The target was a DUF3253 domain-containing protein from Hyphomicrobiales, and the sequence used may represent one domain of it.

Target sequence: MTSNQSHDPAALRAAILDLLAQKPEGKSISPTEAARSIAGPDEQQWSRLMKPLRAVAIEMAKAGELQILRKNKPANPSDFRGVYRLALPPNDANGSGAS

Its binding site spanned helices, strands and loops, mixing nonpolar surface with mostly positive charges. Facing it was a 66-residue minibinder.

Starting binder sequence: PSLVDRLVDLYRRRNPGASRERVEAFRRFADYPMAPFEGEFMPEEELREDSEQLAEFFEDYMESLQ

Folding the sequences together gives this model.
Amino acid sequence: MTSNQSHDPAALRAAILDLLAQKPEGKSISPTEAARSIAGPDEQQWSRLMKPLRAVAIEMAKAGELQILRKNKPANPSDFRGVYRLALPPNDANGSGAS
Amino acid sequence: PSLVDRLVDLYRRRNPGASRERVEAFRRFADYPMAPFEGEFMPEEELREDSEQLAEFFEDYMESLQ
Repeated sequence: MTSNQSHDPAALRAAILDLLAQKPEGKSISPTEAARSIAGPDEQQWSRLMKPLRAVAIEMAKAGELQILRKNKPANPSDFRGVYRLALPPNDANGSGAS
Repeated sequence: PSLVDRLVDLYRRRNPGASRERVEAFRRFADYPMAPFEGEFMPEEELREDSEQLAEFFEDYMESLQ
């Protein structure tokens, strides 16, 4: 029996939130760390999650459920490239130091 | 040279003792976040900063394989 639930956006979203909740407050995770946690240590398995995980993370950031960070600063989820991290949004508006 | 080629070059310069196997693993690891942006220009300073962050992720990843 083969399962094709590994690309389910709702499952990816839930896994991202679980991982972020396990981190100390204010800490971030890498997308590879998230993918590997979901799919296990086999590179061929977790690498297949990298694209759908990025898409889910973008939707979550637009909905205010997480922040996409580049160089430890919030990035525009609609317009970013390169290496990024994921973090829970701050509860307090003064926490980020944004303008 | 591609974004991944430039990242691999920066990695090798920062890690001159890294084995060929480790460098090749880094190349595959770097390709996953950069592939959607192949053909885009990235300034050297931006790439250097991404290279530093990516190398940190790669070391964590490689330790988790042990």

The binder's second helix lay against target Glu43, Trp46 and Met50, the following loop met target Arg81, and the third helix ran past target Arg70, Val83 and Arg36. Every structure and effect on binding described here was a computational prediction, not measured in an experiment. Each mutant was built on and compared with the template, meaning the best design up to that point.

The first mutant combined Phe37Ser and Glu46Gln. Binder Phe37, in the second helix, had rested against target Arg54 and Arg81, while Glu46, in the third, formed salt bridges with target Arg70 and Arg81. The calculation disfavored the pair. Both new side chains only grazed the target. Losing either a broad ring or a negative charge beside these arginines could have been responsible.

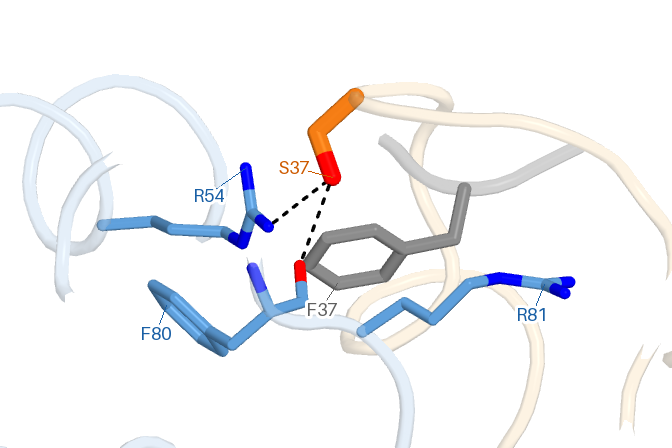
Phe37Ser near target Arg54, Phe80 and Arg81, with the old binder laid onto the new pose (old side chain gray, new one orange, target residues blue). Each close-up shows one of several predicted models, with close polar atoms joined by dashes; the description keeps to bonds found in a majority of the models.

Asp50Leu replaced a third-helix aspartate that made a salt bridge with target Arg70, touched target Val83 and hydrogen-bonded to its backbone. It was strongly disfavored. The mutant could not be placed reliably on the target, so its contacts were unknown. Leucine can make neither polar interaction, which suggested that the aspartate helped anchor the binder.

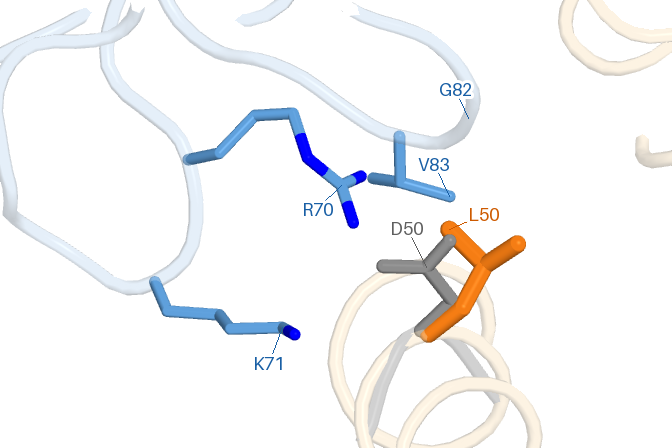
Asp50Leu laid onto the template's pose, beside target Arg70, Lys71, Gly82 and Val83.

In the binder's loop, Met42Phe changed a residue lying against target Arg81. The calculation favored it, and this mutant became the template. The ring kept that contact and reached target Gly82, while binder Pro33 gained contact with target Met50, and binder Phe37 with Gly82. A broader, stiffer side chain may have seated this region more snugly.

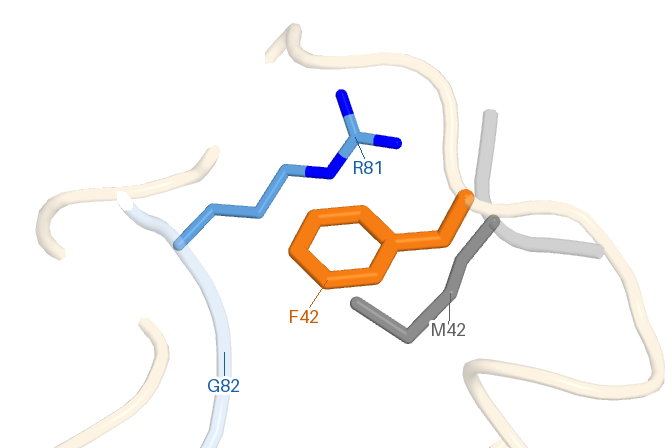
Met42Phe beside target Arg81 and Gly82.

Tyr32Phe removed the hydroxyl from a second-helix residue that hydrogen-bonded to target Glu43 and nestled among Glu43, Trp46, Ser47 and Met50. This substitution was disfavored. Phenylalanine kept the packing but not the hydrogen bond, and binder Pro33 lost touch with target Met50. With only the hydroxyl changed, its bond to the glutamate was the likeliest source of tyrosine's advantage.

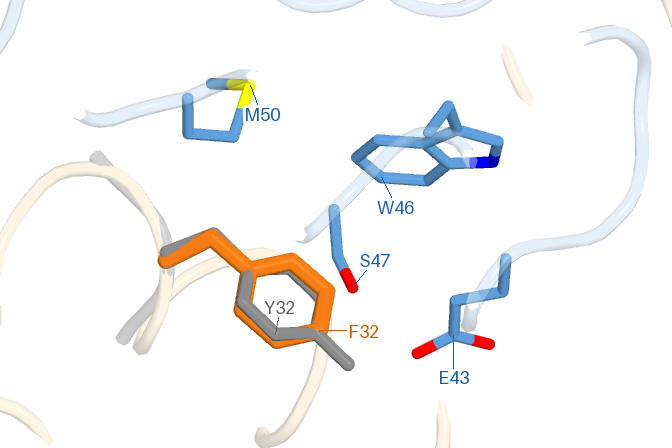
Tyr32Phe among target Glu43, Trp46, Ser47 and Met50.

Pro33Phe and Phe57Ile came together. In the binder's second helix Pro33 touched target Met50, and in its third Phe57 touched target Ser30, Val83 and Arg85. Strongly favored by the calculation, the pair entered the template. Phe33 reached target Pro31, Met50, Val83 and Tyr84, whereas Ile57 retained only Ser30. Filling that largely nonpolar patch was a plausible explanation, although neither substitution was tested alone.

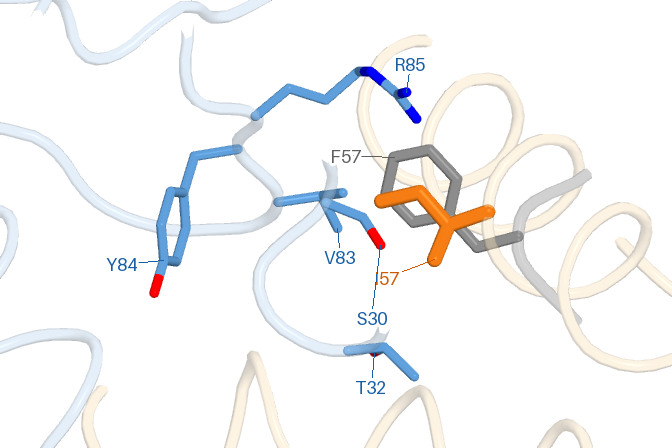
Phe57Ile with target Ser30, Thr32, Val83, Tyr84 and Arg85.

Near the end of the third helix, Tyr61Arg was paired with Ser64Met. The tyrosine had leaned on target Arg36 and Trp46, and the serine had hydrogen-bonded to Arg36. The calculation disfavored this mutant by a wide margin. Arg61 put a positive charge beside target Arg36 and lost Trp46, while Met64 found no lasting partner. Repulsion and lost interactions probably outweighed binder Phe33's added contacts with target Thr32 and Gly82.

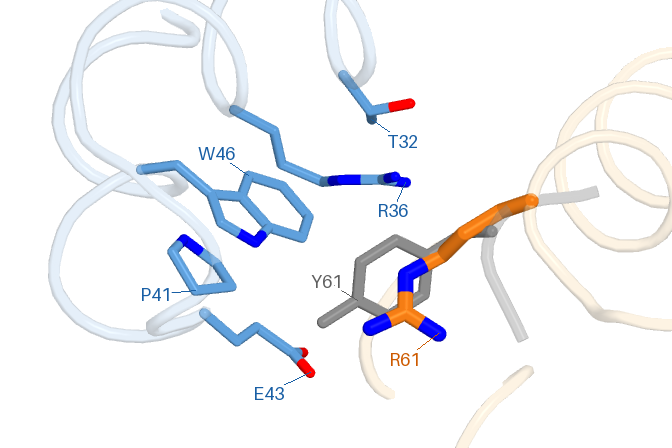
Tyr61Arg near target Thr32, Arg36, Glu43 and Trp46.

Phe37Tyr and Glu40Pro altered the ring lying on target Arg54 and Arg81 and a loop glutamate that formed a salt bridge with Arg81. Together they were strongly disfavored. Tyr37 touched and hydrogen-bonded to Arg81 but left Arg54, and Pro40 did not consistently reach the target. Those losses may have mattered, as may proline's restriction of the loop backbone.

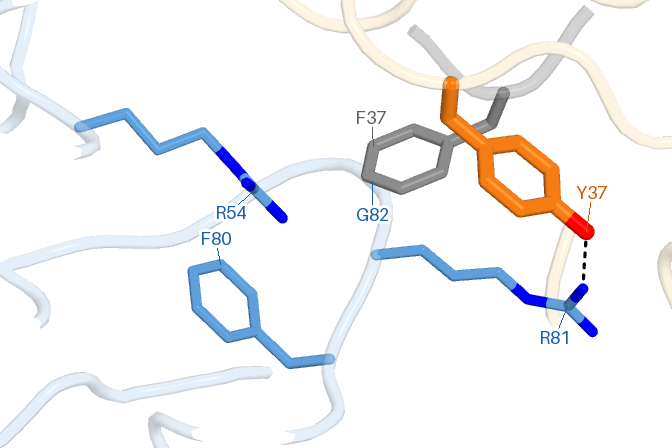
Phe37Tyr beside target Arg54, Phe80, Arg81 and Gly82.

Another mutant joined Phe29Met to Glu40Gln. Binder Phe29, in the second helix, contacted target Thr32 and Trp46, and Glu40 held its salt bridge to target Arg81. The pair was favored and carried forward in the template. Met29 touched only Thr32, and Gln40 made a hydrogen bond to Arg81. These contacts did not explain the gain.

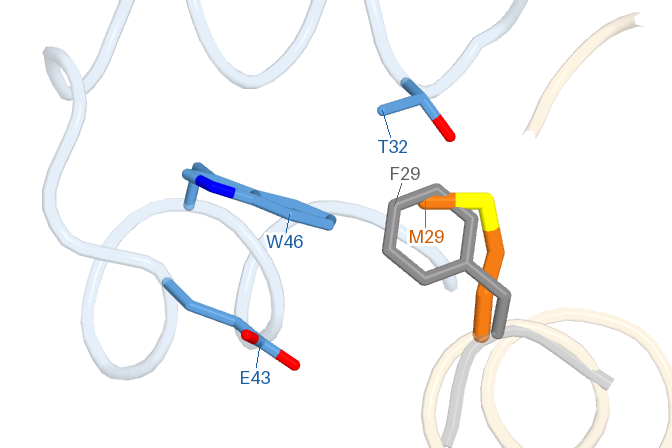
Phe29Met near target Thr32, Glu43 and Trp46.

Asp50Ser and Ile57Val shortened two third-helix side chains: the aspartate linking target Arg70 and Val83, and the isoleucine on target Ser30. The calculation disfavored the result. Val57 still reached Ser30, but Ser50 scarcely met either former partner. Binder Gln53 lost target Arg70 and moved its hydrogen bond from the backbone of target Lys71 to that of Val83. Given the Asp50Leu result, the missing carboxylate was the likelier cause.

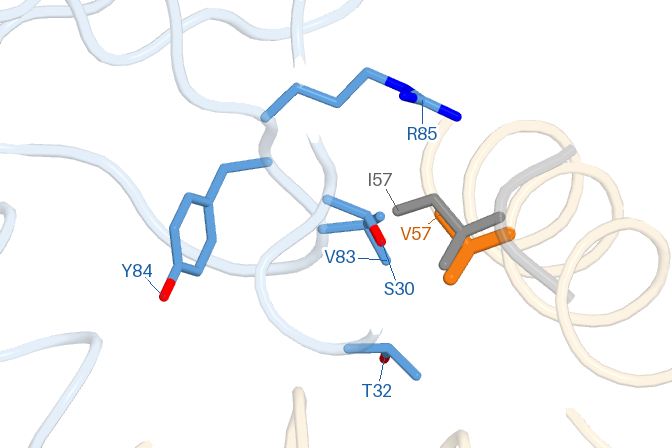
Ile57Val with target Ser30, Thr32, Val83, Tyr84 and Arg85.

Phe37Leu was combined with Glu49Phe. Binder Phe37 now covered target Arg54, Arg81 and Gly82, and Glu49, in the third helix, lay against target Lys71. This mutant was heavily disfavored. Leu37 kept only Arg81, although Phe49 touched both Arg70 and Lys71 of the target. Binder Tyr32 lost its packing against target Glu43, and binder Gln53 its Arg70 contact and Lys71 backbone bond. Every replacement of Phe37 had given up Arg54, a possible common cause, but each came with a second substitution.

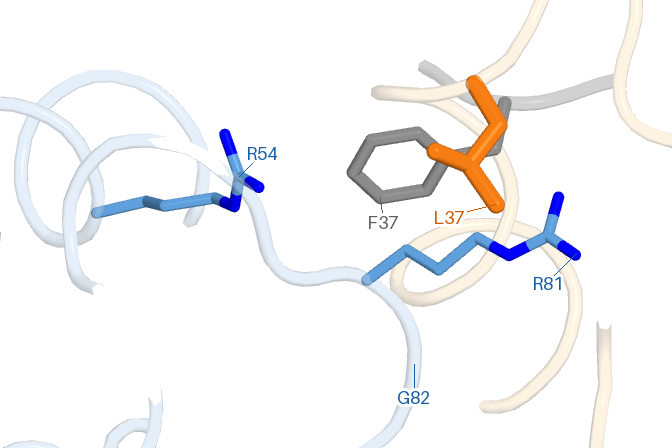
Phe37Leu beside target Arg54, Arg81 and Gly82.

Tyr32Met and Leu54Trp changed the tyrosine bonded to target Glu43 and a third-helix leucine resting on target Val83. The calculation strongly disfavored them. Met32 kept the tyrosine's neighbors without its hydrogen bond, and Trp54 stayed on Val83. Other contacts shifted: binder Asp60 gained a salt bridge to target Arg85, for instance, but binder Asp50 lost its bond to the Val83 backbone. The bulky tryptophan may have disturbed the fit, compounding the loss of the hydroxyl.

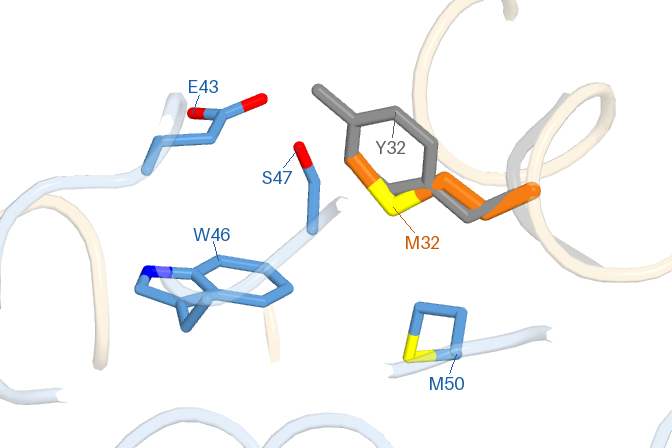
Tyr32Met among target Glu43, Trp46, Ser47 and Met50.

Ser64Asp placed a negative charge where serine hydrogen-bonded to target Arg36. The calculation was essentially indifferent, and the template kept serine. Aspartate did form a salt bridge with Arg36, but the cost of drawing charged groups out of water may have offset the attraction.

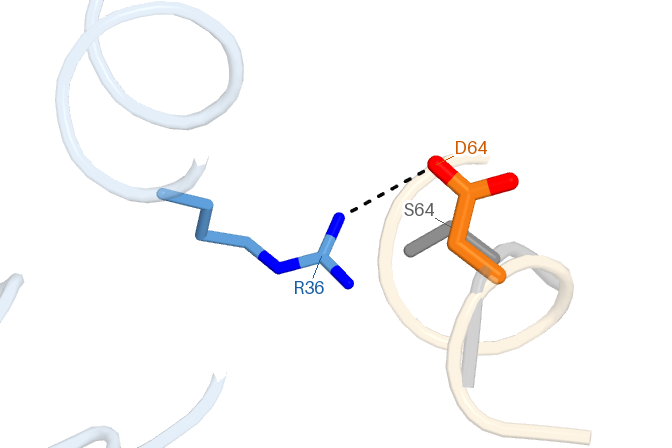
Ser64Asp next to target Arg36.

Phe42His exchanged the loop ring lying on target Arg81 for a smaller, more polar one. It was strongly disfavored. The binder adopted a different pose, in which His42 had no persistent contact with the target. An aromatic ring alone was apparently insufficient, and phenylalanine's nonpolar bulk may have helped hold the loop in place.

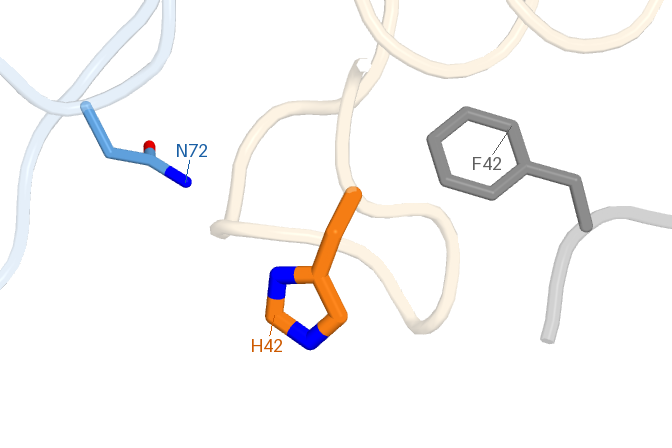
Phe42His near target Asn72, with the old binder laid onto the new pose.

Phe33Tyr came with Gln40Glu. Binder Phe33 sat among target Pro31, Met50, Val83 and Tyr84, and binder Gln40 hydrogen-bonded to target Arg81. The calculation showed no clear preference, so the template stood. Tyr33 gained hydrogen bonds to target Thr32 but lost Tyr84, and Glu40 restored the salt bridge. Gains and losses may have balanced.

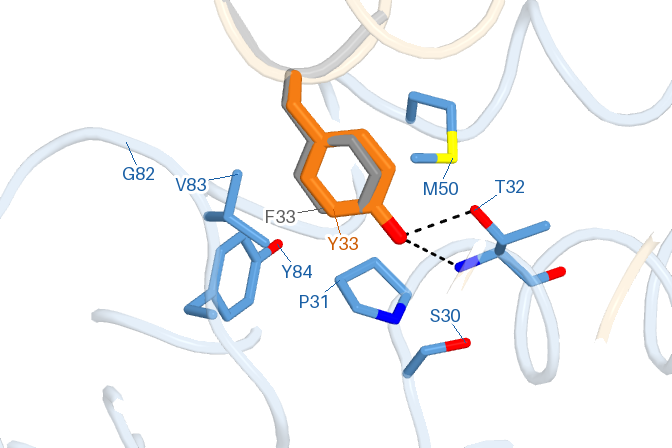
Phe33Tyr among target Pro31, Thr32, Met50, Val83 and Tyr84.

In the second helix, Met34Asn replaced a side chain resting on target Gly82. The calculation disfavored it sharply. Asn34 hardly reached the glycine, and binder Gln53 lost contact with target Arg70. Glycine leaves its backbone open to close approach, and a long, nonpolar methionine probably covered it better than a short amide could.

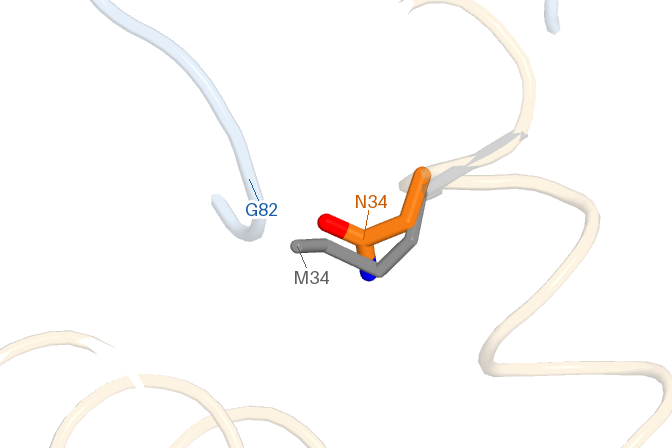
Met34Asn beside target Gly82.

Met29His and Phe42Gln altered the binder residues touching target Thr32 and Arg81, respectively. The combination was strongly disfavored. Yet His29 hydrogen-bonded to Thr32 and reached target Trp46, and Gln42 still lay on Arg81, so the contacts offered little explanation. The Phe42His result hinted that a polar residue at binder position 42 was the liability.

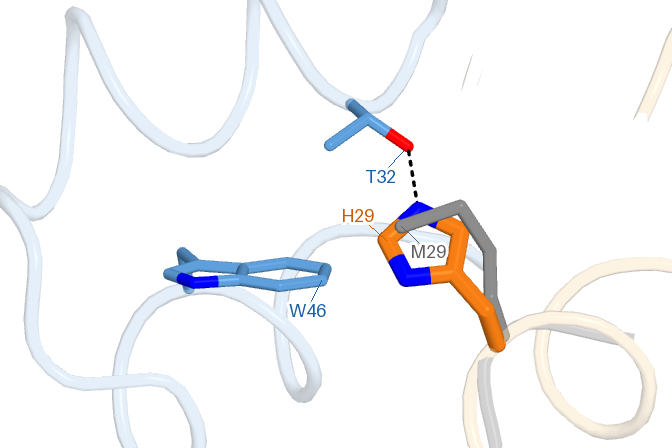
Met29His with target Thr32 and Trp46.

Ala55Ser added a hydroxyl at a third-helix position that had no regular partner on the target. It was neither clearly favored nor disfavored, and alanine stayed. Serine did not engage the target either, which probably explained the lack of effect.

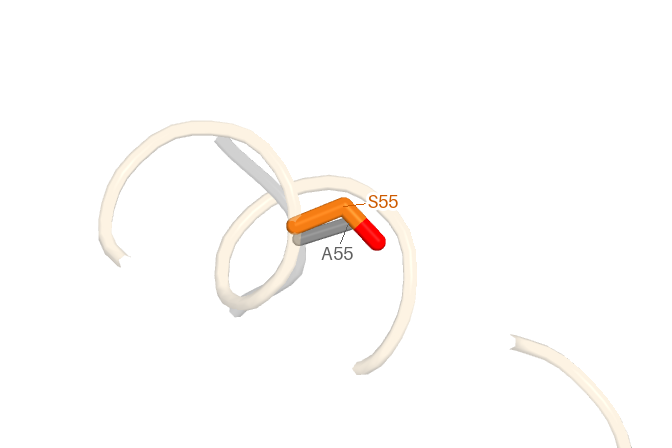
Ala55Ser, with no target residue close enough to be drawn.

The best design overall was the template carrying Phe29Met, Pro33Phe, Glu40Gln, Met42Phe and Phe57Ile. The calculation strongly favored it over the starting binder, and its interface was predicted with confidence.

Final binder sequence: PSLVDRLVDLYRRRNPGASRERVEAFRRMADYFMAPFEGQFFPEEELREDSEQLAEIFEDYMESLQ

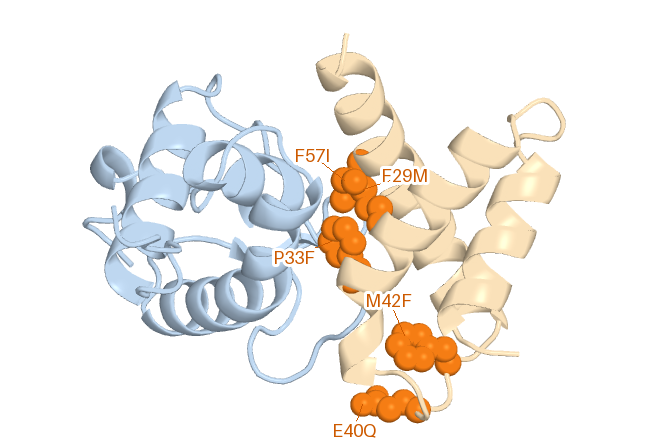
The final complex, with the target pale blue, the binder pale orange and side chains that differ from the start as orange spheres.

Judged by single substitutions, the predictions favored a binder with Phe42 against target Arg81, Met34 over target Gly82, Tyr32 bonded to target Glu43, and Asp50 linking target Arg70 to the Val83 backbone. Paired substitutions suggested, less firmly, an aromatic ring at binder position 33 near target Met50 and Val83, and phenylalanine at 37 across target Arg54 and Arg81. The predictions argued against polar residues at binder positions 34 and 42, and against losing the hydroxyl at 32 or the carboxylate at 50. More tentatively, they also discouraged tryptophan at 54, proline at 40 and a positive charge beside target Arg36.